A binder for this site on SufU, a sulfur transfer protein of iron–sulfur cluster assembly from Roseivirga, has to meet a chemically mixed surface. Greasy side chains lie among lysines on a helix, while nearby loops and strands present cysteines, aromatic rings and charges of both signs. The problem is to cover the nonpolar patches while leaving the charged groups access to water or a suitable partner.

Target sequence: MNKALQSLYKEVILSRAKVPRYECKAPDLVPTVEAYNPLCGDKFYLYVSIEDGVFKELKFSGFGCSISKASTDVMCDALSHKTIQEGLLIIDTFLELIDDKSSVSPEQLTDSKELLAFAAARDFPERKTCANLGWEALRLHLQSL

Starting binder, a 63-residue minibinder: SFEELLEMFKELIEIDFDDEDKLVELFVDIEFAIAEQPPTPRVREIRRKVRRHQREYDEWRFQ

Modelled complex:
């Protein structure tokens, strides 16, 4: 277990939980994607605007633990202004970072410290499920386009 | 330990919602502590209560 990675993980989660940049109320918006975890009851709605194959705006609302909220906020930030193809690559990178079956070192997968931090969740099934929730739901949506 | 987890939850419910930095820090700490406990029925019950409190806080801050 990498102590530096665990410390970075907690730091990223705390930072995003205190100042969620992409979380919103759900006023008059119709959600693009629903992300639901029946095991823990976390539910997020994603509001995704794509124009000319580029993410123009991402927001989320709903209920979840601090890990799932922070992870979803990081997702919105990472995908903002990317193409769909770039976004799918970023999502696949994140899902591999957190996959305890991956043989690739997390540091070889990304230079982003905020993404890298989530590799600390690999050995904790409940943390992995919370962290993946929004990413997996968005991936499925993008693949259906 | 479960006793430490229970004390963390008792502290959590006494923090005013407008003391947001302190509250968010404890939410994060208690979620980490829950993940380190065996998933016994009593740990799952605290997890449900923490989630309910999180929902109440989220509803409060979006008013």
């Amino acid at each position: 277990m990498n102590k530096a990675l665990q410390s970075l993980y907690k730091e990223v989660i705390l930072s995003r939980a205190k100042v969620p940049r992409y979380e919103c109320k759900a006023p008059d918006l119709v959600p693009t994607v629903e992300a639901y975890n029946p095991l823990c009851g976390d539910k997020f709605y994603l509001y995704v605007s794509i124009e000319d194959g580029v993410f123009k705006e991402l927001k989320f609302s709903g209920f979840g633990c601090s890990i799932s909220k922070a992870s979803t906020d990081v997702m919105c930030d990472a995908l903002s202004h990317k193409t769909i193809q770039e976004g799918l690559l970023i999502i696949d990178t994140f899902l591999e970072l957190i996959d305890d079956k991956s043989s690739v070192s997390p540091e070889q997968l990304t230079d982003s410290k905020e993404l890298l931090a989530f590799a600390a969740a690999r050995d904790f099934p409940e943390r992995k499920t919370c962290a993946n929730l929004g990413w997996e739901a968005l991936r499925l949506h993008l693949q259906s386009l | 330990s479960f006793e430490e987890l229970l004390e963390m939850f008792k502290e959590l419910i006494e923090i005013d919602f407008d003391d947001e930095d302190k509250l968010v820090e404890l939410f994060v700490d208690i979620e980490f502590a829950i993940a380190e406990q065996p998933p016994t029925p009593r740990v799952r019950e605290i997890r449900r209560k923490v989630r309910r409190h999180q929902r109440e806080y989220d509803e409060w801050r979006f008013q």

Every structure and every effect on binding described here is computed, and none is measured. Each variant is compared with the working design, the best so far, which at first is the starting binder. Swapped residues always belong to the binder.

## Variant 1: positions 58 and 61

Is swapping aspartate 58 to leucine, together with arginine 61 to tyrosine, neutral for binding?

Prediction: No, it is detrimental, and the pair is dropped.

In helix 3 of the binder, Asp58 forms a salt bridge with the target's Lys69, and Arg61 forms one with the target's Glu23. Neither replacement is charged, so losing these bridges is a plausible cause. The variant has no reliable modelled pose, and the two effects cannot be separated.

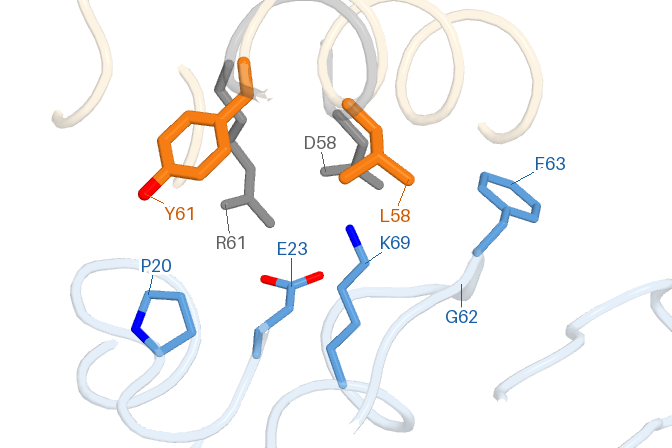
Aspartate 58 to leucine and arginine 61 to tyrosine, overlaid on the earlier pose near Glu23 and Lys69, with old side chains gray, new ones orange and target residues blue. These views use one predicted model apiece and draw its polar contacts as dashes; the description keeps to bonds found in a majority of the models.

## Variant 2: position 29

What happens to affinity when aspartate 29 is changed to glutamine?

Prediction: Affinity holds about steady, so Asp29 stays.

This helix 2 aspartate pairs with the target's Lys10, whereas glutamine finds no lasting partner. Some neighboring packing on the target's Lys10 and Lys18 also goes. The bridge seems dispensable, perhaps because water solvates the two charges nearly as well as they satisfy each other.

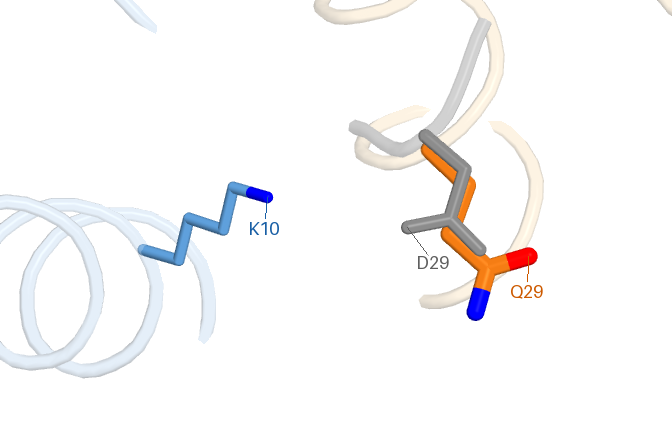
Aspartate 29 to glutamine, beside the target's Lys10.

## Variant 3: positions 28 and 61

Does valine 28 to alanine, with arginine 61 to glutamine, give a stronger binder, a weaker binder or no change?

Prediction: A much weaker binder, which is set aside.

Val28, in helix 2, rests against the target's Lys10, Ile13 and Leu14. Alanine offers less nonpolar surface, and glutamine cannot reproduce the salt bridge from Arg61 to the target's Glu23. Either loss could matter, and the variant's placement is too uncertain to show new contacts.

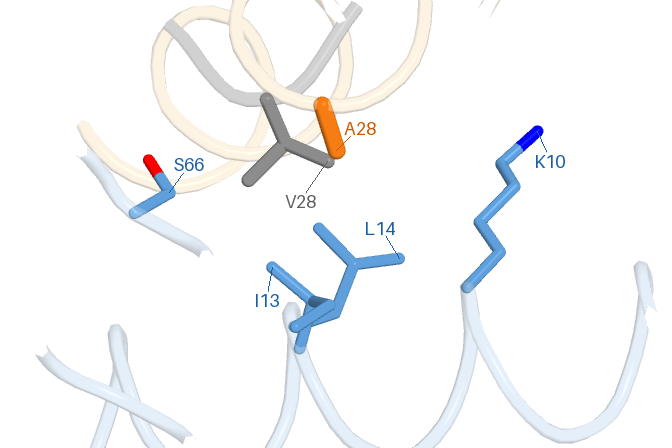
Valine 28 to alanine, with the target's Lys10, Ile13 and Leu14.

## Variant 4: position 32

Is phenylalanine 32 to glutamate a neutral swap?

Prediction: Yes, roughly neutral, and Phe32 remains.

From helix 2, the ring lies against the target's Tyr9, Lys10, Ile13 and Arg127. Glutamate only grazes Tyr9 and Arg127, and the binder's Glu25 loses its bridge to the target's Lys18. A negative charge may suit these basic surroundings, but the contacts do not explain why so much packing can go.

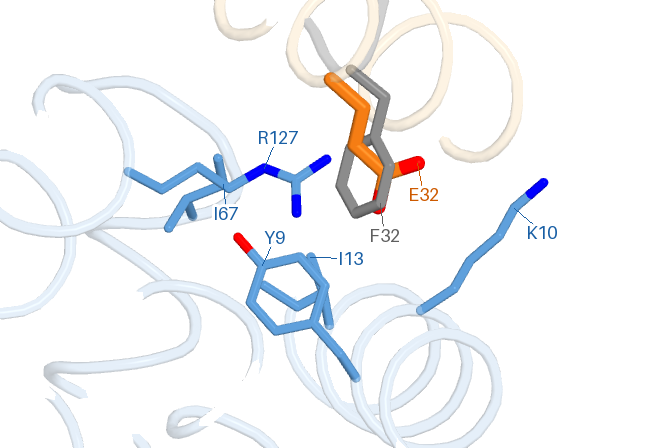
Phenylalanine 32 to glutamate, among the target's Tyr9, Lys10, Ile13 and Arg127.

## Variant 5: positions 28 and 51

How does affinity respond to valine 28 to isoleucine plus arginine 51 to aspartate?

Prediction: Affinity falls, and neither swap is kept.

Isoleucine covers the same three target residues as valine. In helix 3, Arg51 forms a salt bridge with the target's Asp42 and a hydrogen bond to the backbone of its Cys40. Aspartate loses both and puts a negative charge near Asp42. That repulsion is the likelier culprit, although contacts along helix 2 also shift and neither swap is tested alone.

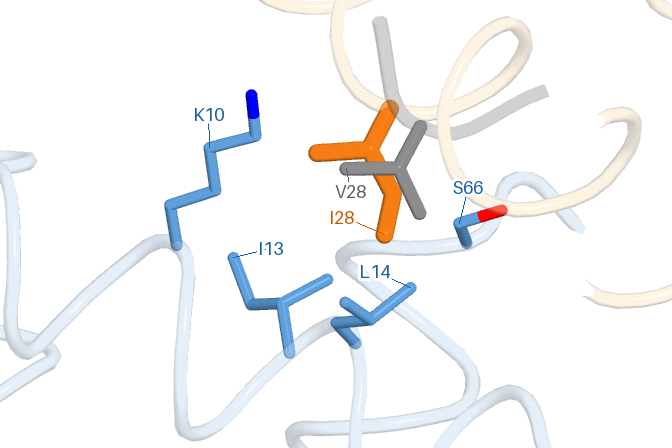
Valine 28 to isoleucine, against the target's Lys10, Ile13 and Leu14.

## Variant 6: position 61

Where does arginine 61 to leucine belong: stronger binder, weaker binder or no change?

Prediction: Weaker binder, so the arginine stays.

Leucine gives up the bridge to the target's Glu23 and makes no stable contact in return. It also removes a positive charge near the target's Lys69, but any relief seems too small to compensate. This single swap suggests that the bridge matters, consistent with both earlier variants that replace Arg61.

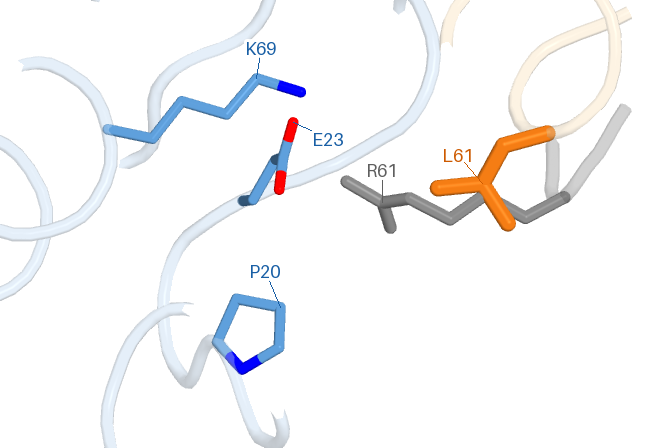
Arginine 61 to leucine, near the target's Glu23 and Lys69.

## Variant 7: position 62

Does phenylalanine 62 to arginine leave binding as it is?

Prediction: Yes, more or less, and the working design is unchanged.

At the end of helix 3, Phe62 lies along the target's Glu23, Cys24 and Lys25, with a backbone hydrogen bond to Lys25. Arginine instead leans on the target's Phe63. One set of contacts may simply stand in for the other.

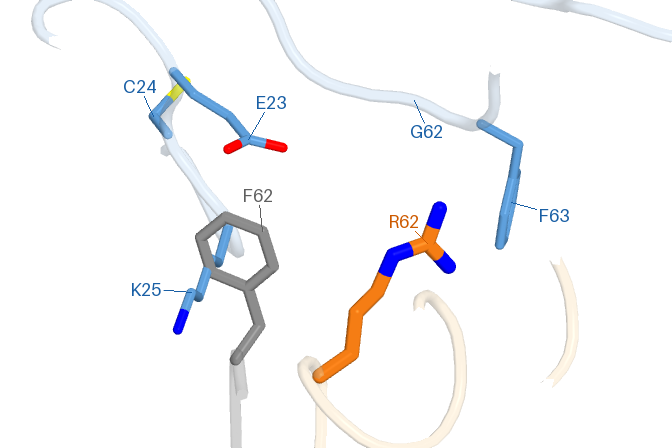
Phenylalanine 62 to arginine, with the target's Glu23, Cys24, Lys25 and Phe63.

## Variant 8: position 55

What does arginine 55 to tryptophan do to affinity?

Prediction: Affinity barely moves, and Arg55 is retained.

Both side chains reach from helix 3 to the target's Phe63, though with tryptophan the binder's Arg51 stops packing against the target's Cys40. Arginine's flat guanidinium group and an indole can each lie against an aromatic ring, which may make them interchangeable here.

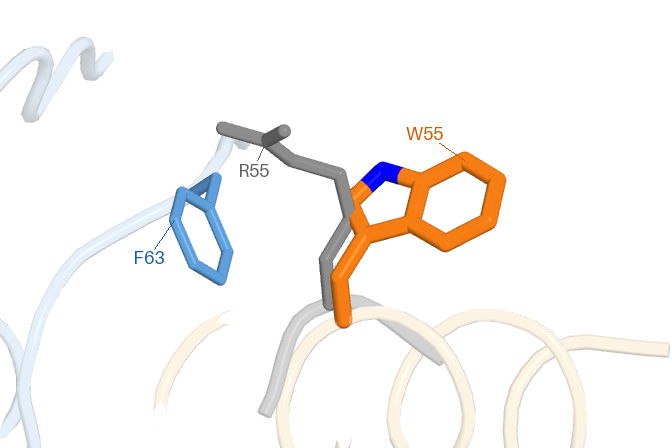
Arginine 55 to tryptophan, beside the target's Phe63.

## Variant 9: position 62

Stronger, weaker or unchanged: what kind of binder comes from phenylalanine 62 to methionine?

Prediction: Essentially unchanged, so Phe62 stays.

Methionine keeps only the packing against the target's Lys25, without the backbone hydrogen bond. Since arginine is tolerated too, this end of the helix appears not to need an aromatic ring.

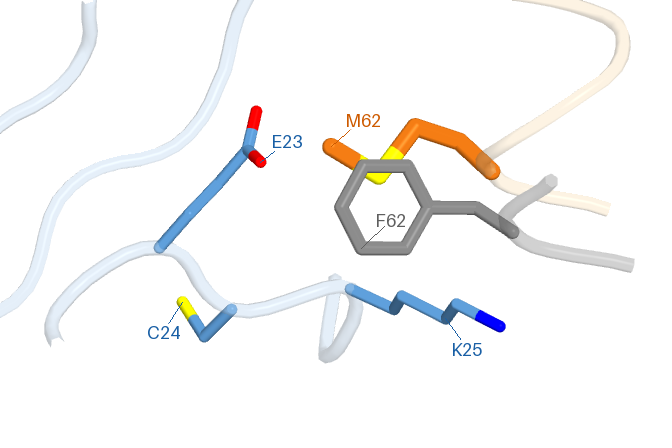
Phenylalanine 62 to methionine, by the target's Glu23, Cys24 and Lys25.

## Variant 10: position 28

Is valine 28 to glutamine neutral for binding?

Prediction: No, it is highly detrimental, and valine is kept.

The variant has no dependable pose. Glutamine brings a polar amide to where valine meets the target's Ile13, Leu14 and Lys10. Burying an amide against hydrocarbon costs it hydrogen bonds to water, so this spot probably needs a nonpolar side chain.

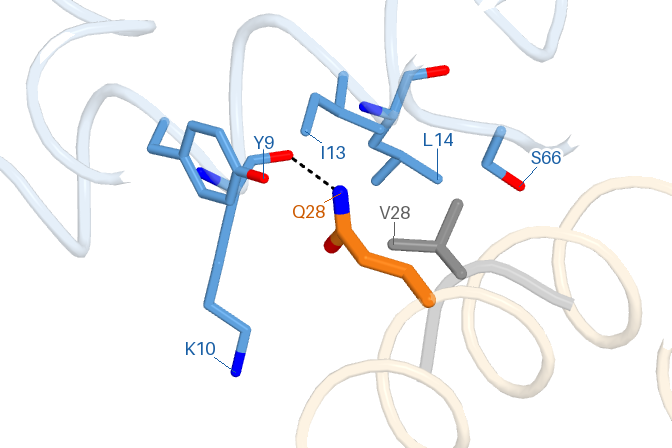
Valine 28 to glutamine, facing the target's Lys10, Ile13 and Leu14.

## Variant 11: position 27

What happens to affinity with phenylalanine 27 to methionine?

Prediction: It stays about level, and the swap is not adopted.

Phe27, in helix 2, only brushes the target's Ser66, and methionine makes no consistent contact. A little packing is lost elsewhere, but the ring itself seems to offer the interface little.

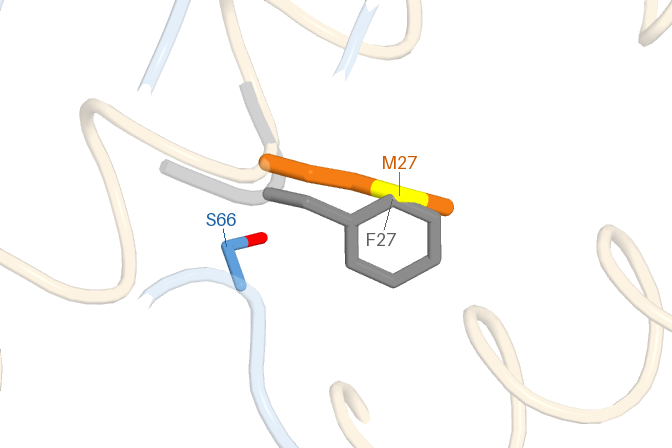
Phenylalanine 27 to methionine, near the target's Ser66.

## Variant 12: position 63

Does glutamine 63 to arginine strengthen binding, weaken it or make no difference?

Prediction: No real difference, so Gln63 remains.

The binder's last residue, just past helix 3, hardly reaches the target's Lys25 in either form. A loose terminus can presumably keep the added positive charge in water, clear of the lysine.

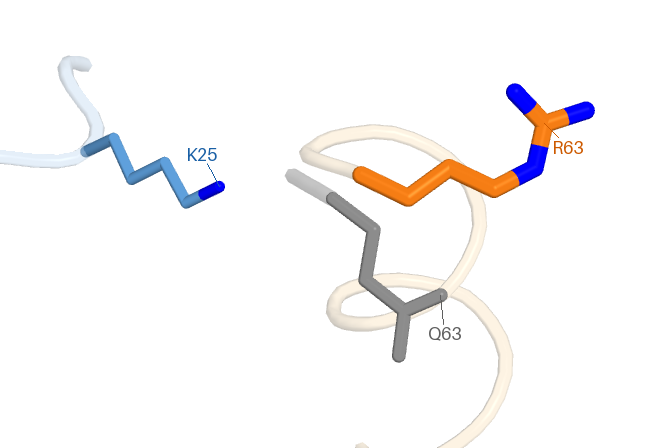
Glutamine 63 to arginine, near the target's Lys25.

## Variant 13: position 36

Is glutamate 36 to arginine a neutral change?

Prediction: No, it is beneficial, and Arg36 enters the working design.

Glu36, in helix 2, makes only glancing contact with the target's Arg127. Arginine settles against the target's Phe124, which the binder's Phe32 now also reaches. Covering this ring probably explains the gain, as arginine pairs well with aromatic faces. The gain comes even though the binder's Glu25 loses its bridge to the target's Lys18.

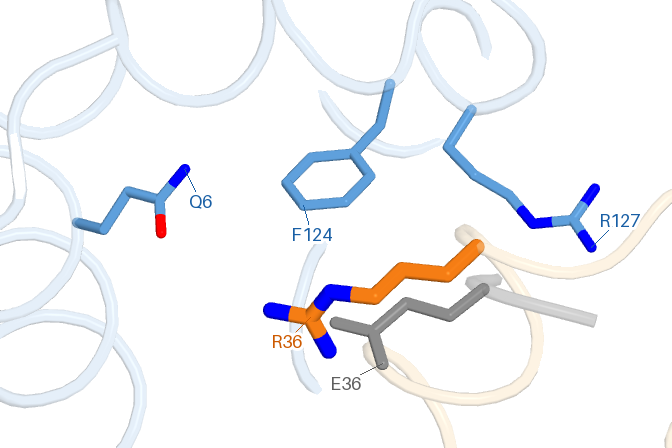
Glutamate 36 to arginine, with the target's Gln6, Phe124 and Arg127.

## Variant 14: position 27

How does affinity change with phenylalanine 27 to asparagine?

Prediction: It holds roughly steady, and Phe27 stays.

Asparagine forms a hydrogen bond to the target's Ser66, but the binder's Glu31 loses its bonds to that serine's side chain and backbone. Meanwhile the binder's Glu25 regains its bridge to the target's Lys18. The new hydrogen bond seems to replace existing ones, leaving no net benefit.

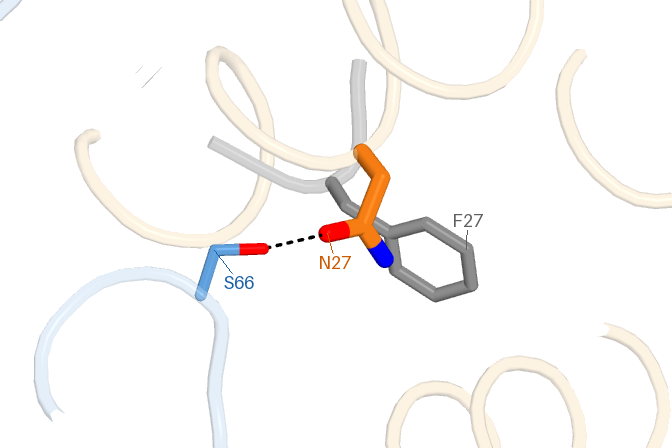
Phenylalanine 27 to asparagine, beside the target's Ser66.

## Variant 15: position 34

Which bin fits isoleucine 34 to leucine: stronger, weaker or no change?

Prediction: No appreciable change, so Ile34 is retained.

This helix 2 isoleucine just skims the target's Arg127, and leucine has no persistent contact. Reshaping a side chain so marginal to the interface probably leaves little to gain or lose.

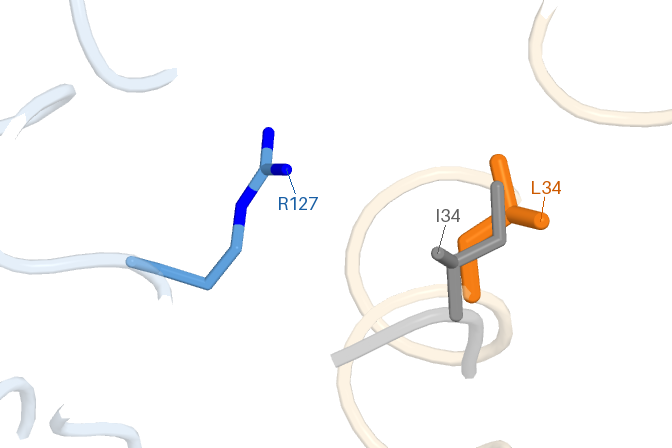
Isoleucine 34 to leucine, near the target's Arg127.

## Variant 16: position 25

Is binding indifferent to glutamate 25 to arginine?

Prediction: Yes, largely, and the working design keeps Glu25.

In the working design, this helix 2 glutamate packs against the target's Leu14 and has no salt bridge to lose. Arginine packs there too, and the binder's Val28 regains contact with the target's Lys10. The hydrocarbon stem that both side chains share may matter more than their charge.

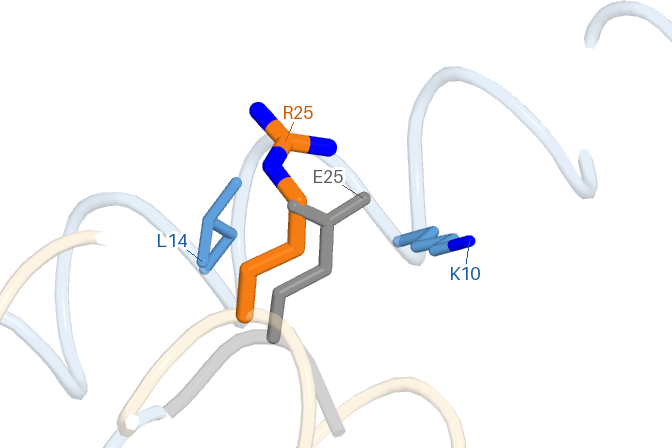
Glutamate 25 to arginine, with the target's Lys10 and Leu14.

## Variant 17: positions 27 and 28

What happens to affinity when phenylalanine 27 to leucine is combined with valine 28 to alanine?

Prediction: Affinity falls sharply, and both swaps are discarded.

Leucine, like phenylalanine, scarcely meets the target's Ser66. Alanine falls short of the target's Ile13 and Leu14, and the binder's Asp21 and Val24 lose packing on the same target helix. Because position 27 tolerates two other replacements, the smaller residue at 28 is the probable cause, though it is never tested alone.

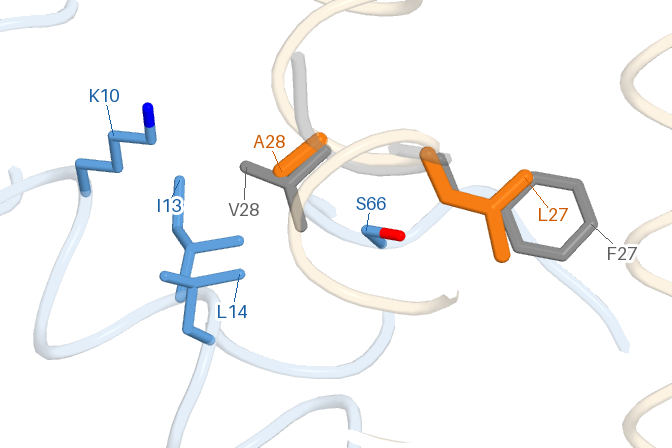
Phenylalanine 27 to leucine and valine 28 to alanine, with the target's Ile13, Leu14 and Ser66.

## Variant 18: positions 39 and 54

Does proline 39 to methionine, with glutamine 54 to methionine, make a stronger binder, a weaker one or neither?

Prediction: A stronger binder, and both swaps are carried forward.

In the binder's loop, Pro39 lightly touches the target's Glu126, while Met39 has no regular partner. In helix 3, Met54 keeps glutamine's packing on the target's Phe63 and adds Cys65. A flexible thioether suits a ring and a cysteine, which points to position 54, but a contribution from the loop cannot be excluded.

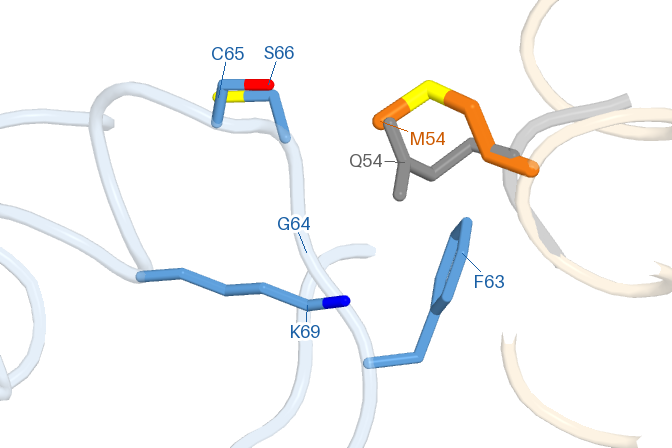
Glutamine 54 to methionine, against the target's Phe63 and Cys65.

## Variant 19: position 35

Is alanine 35 to leucine neutral for binding?

Prediction: No, it is beneficial, and Leu35 joins the working design.

Ala35, in helix 2, already contacts the target's Phe124. Leucine holds that contact and extends to the target's Arg127, while the binder's Arg47 gains a hydrogen bond to the backbone of the target's Cys40. The larger nonpolar side chain likely fills space that alanine leaves open.

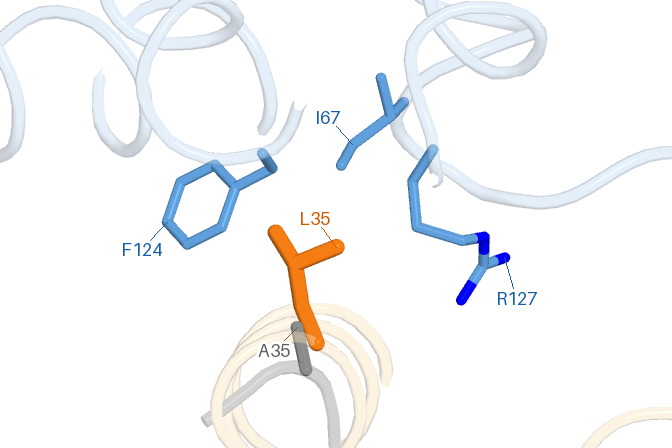
Alanine 35 to leucine, with the target's Ile67, Phe124 and Arg127.

## What this target asks of a binder

The best design overall carries alanine 35 to leucine, glutamate 36 to arginine, proline 39 to methionine and glutamine 54 to methionine. It is predicted to bind far better than the starting binder, with a confidently modelled interface.

Final binder: SFEELLEMFKELIEIDFDDEDKLVELFVDIEFAILRQPMTPRVREIRRKVRRHMREYDEWRFQ

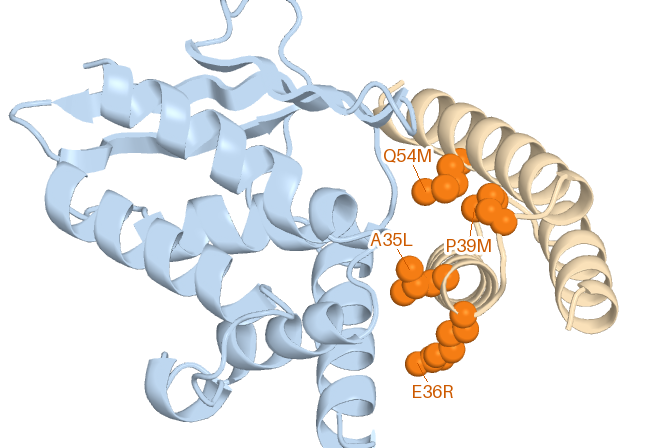
The final complex, with the target pale blue, the binder pale orange and the changed side chains as orange spheres.

On helix 2, the predictions favor a branched nonpolar residue such as Val28 against the target's Ile13 and Leu14. They also favor covering the target's Phe124 with Leu35 and Arg36, the latter also hydrogen bonding to the target's Gln6 in the final model.

On helix 3, they favor Arg61 opposite the target's Glu23. With less certainty, since the evidence comes from paired swaps, they support Arg51 by the target's Asp42 and Met54 over its Phe63 and Cys65. The binder's Glu31 and Asp58 pair with the target's Ser66 and Lys69, but neither is tested alone.

Binder positions 25, 27, 29, 32, 34, 55, 62 and 63 accept the single swaps tried with little predicted effect, so a visible contact need not be an essential one. The changes to avoid, on these predictions, are a polar residue at 28, an uncharged one at 61 and, more tentatively, a smaller residue at 28 or an acid at 51.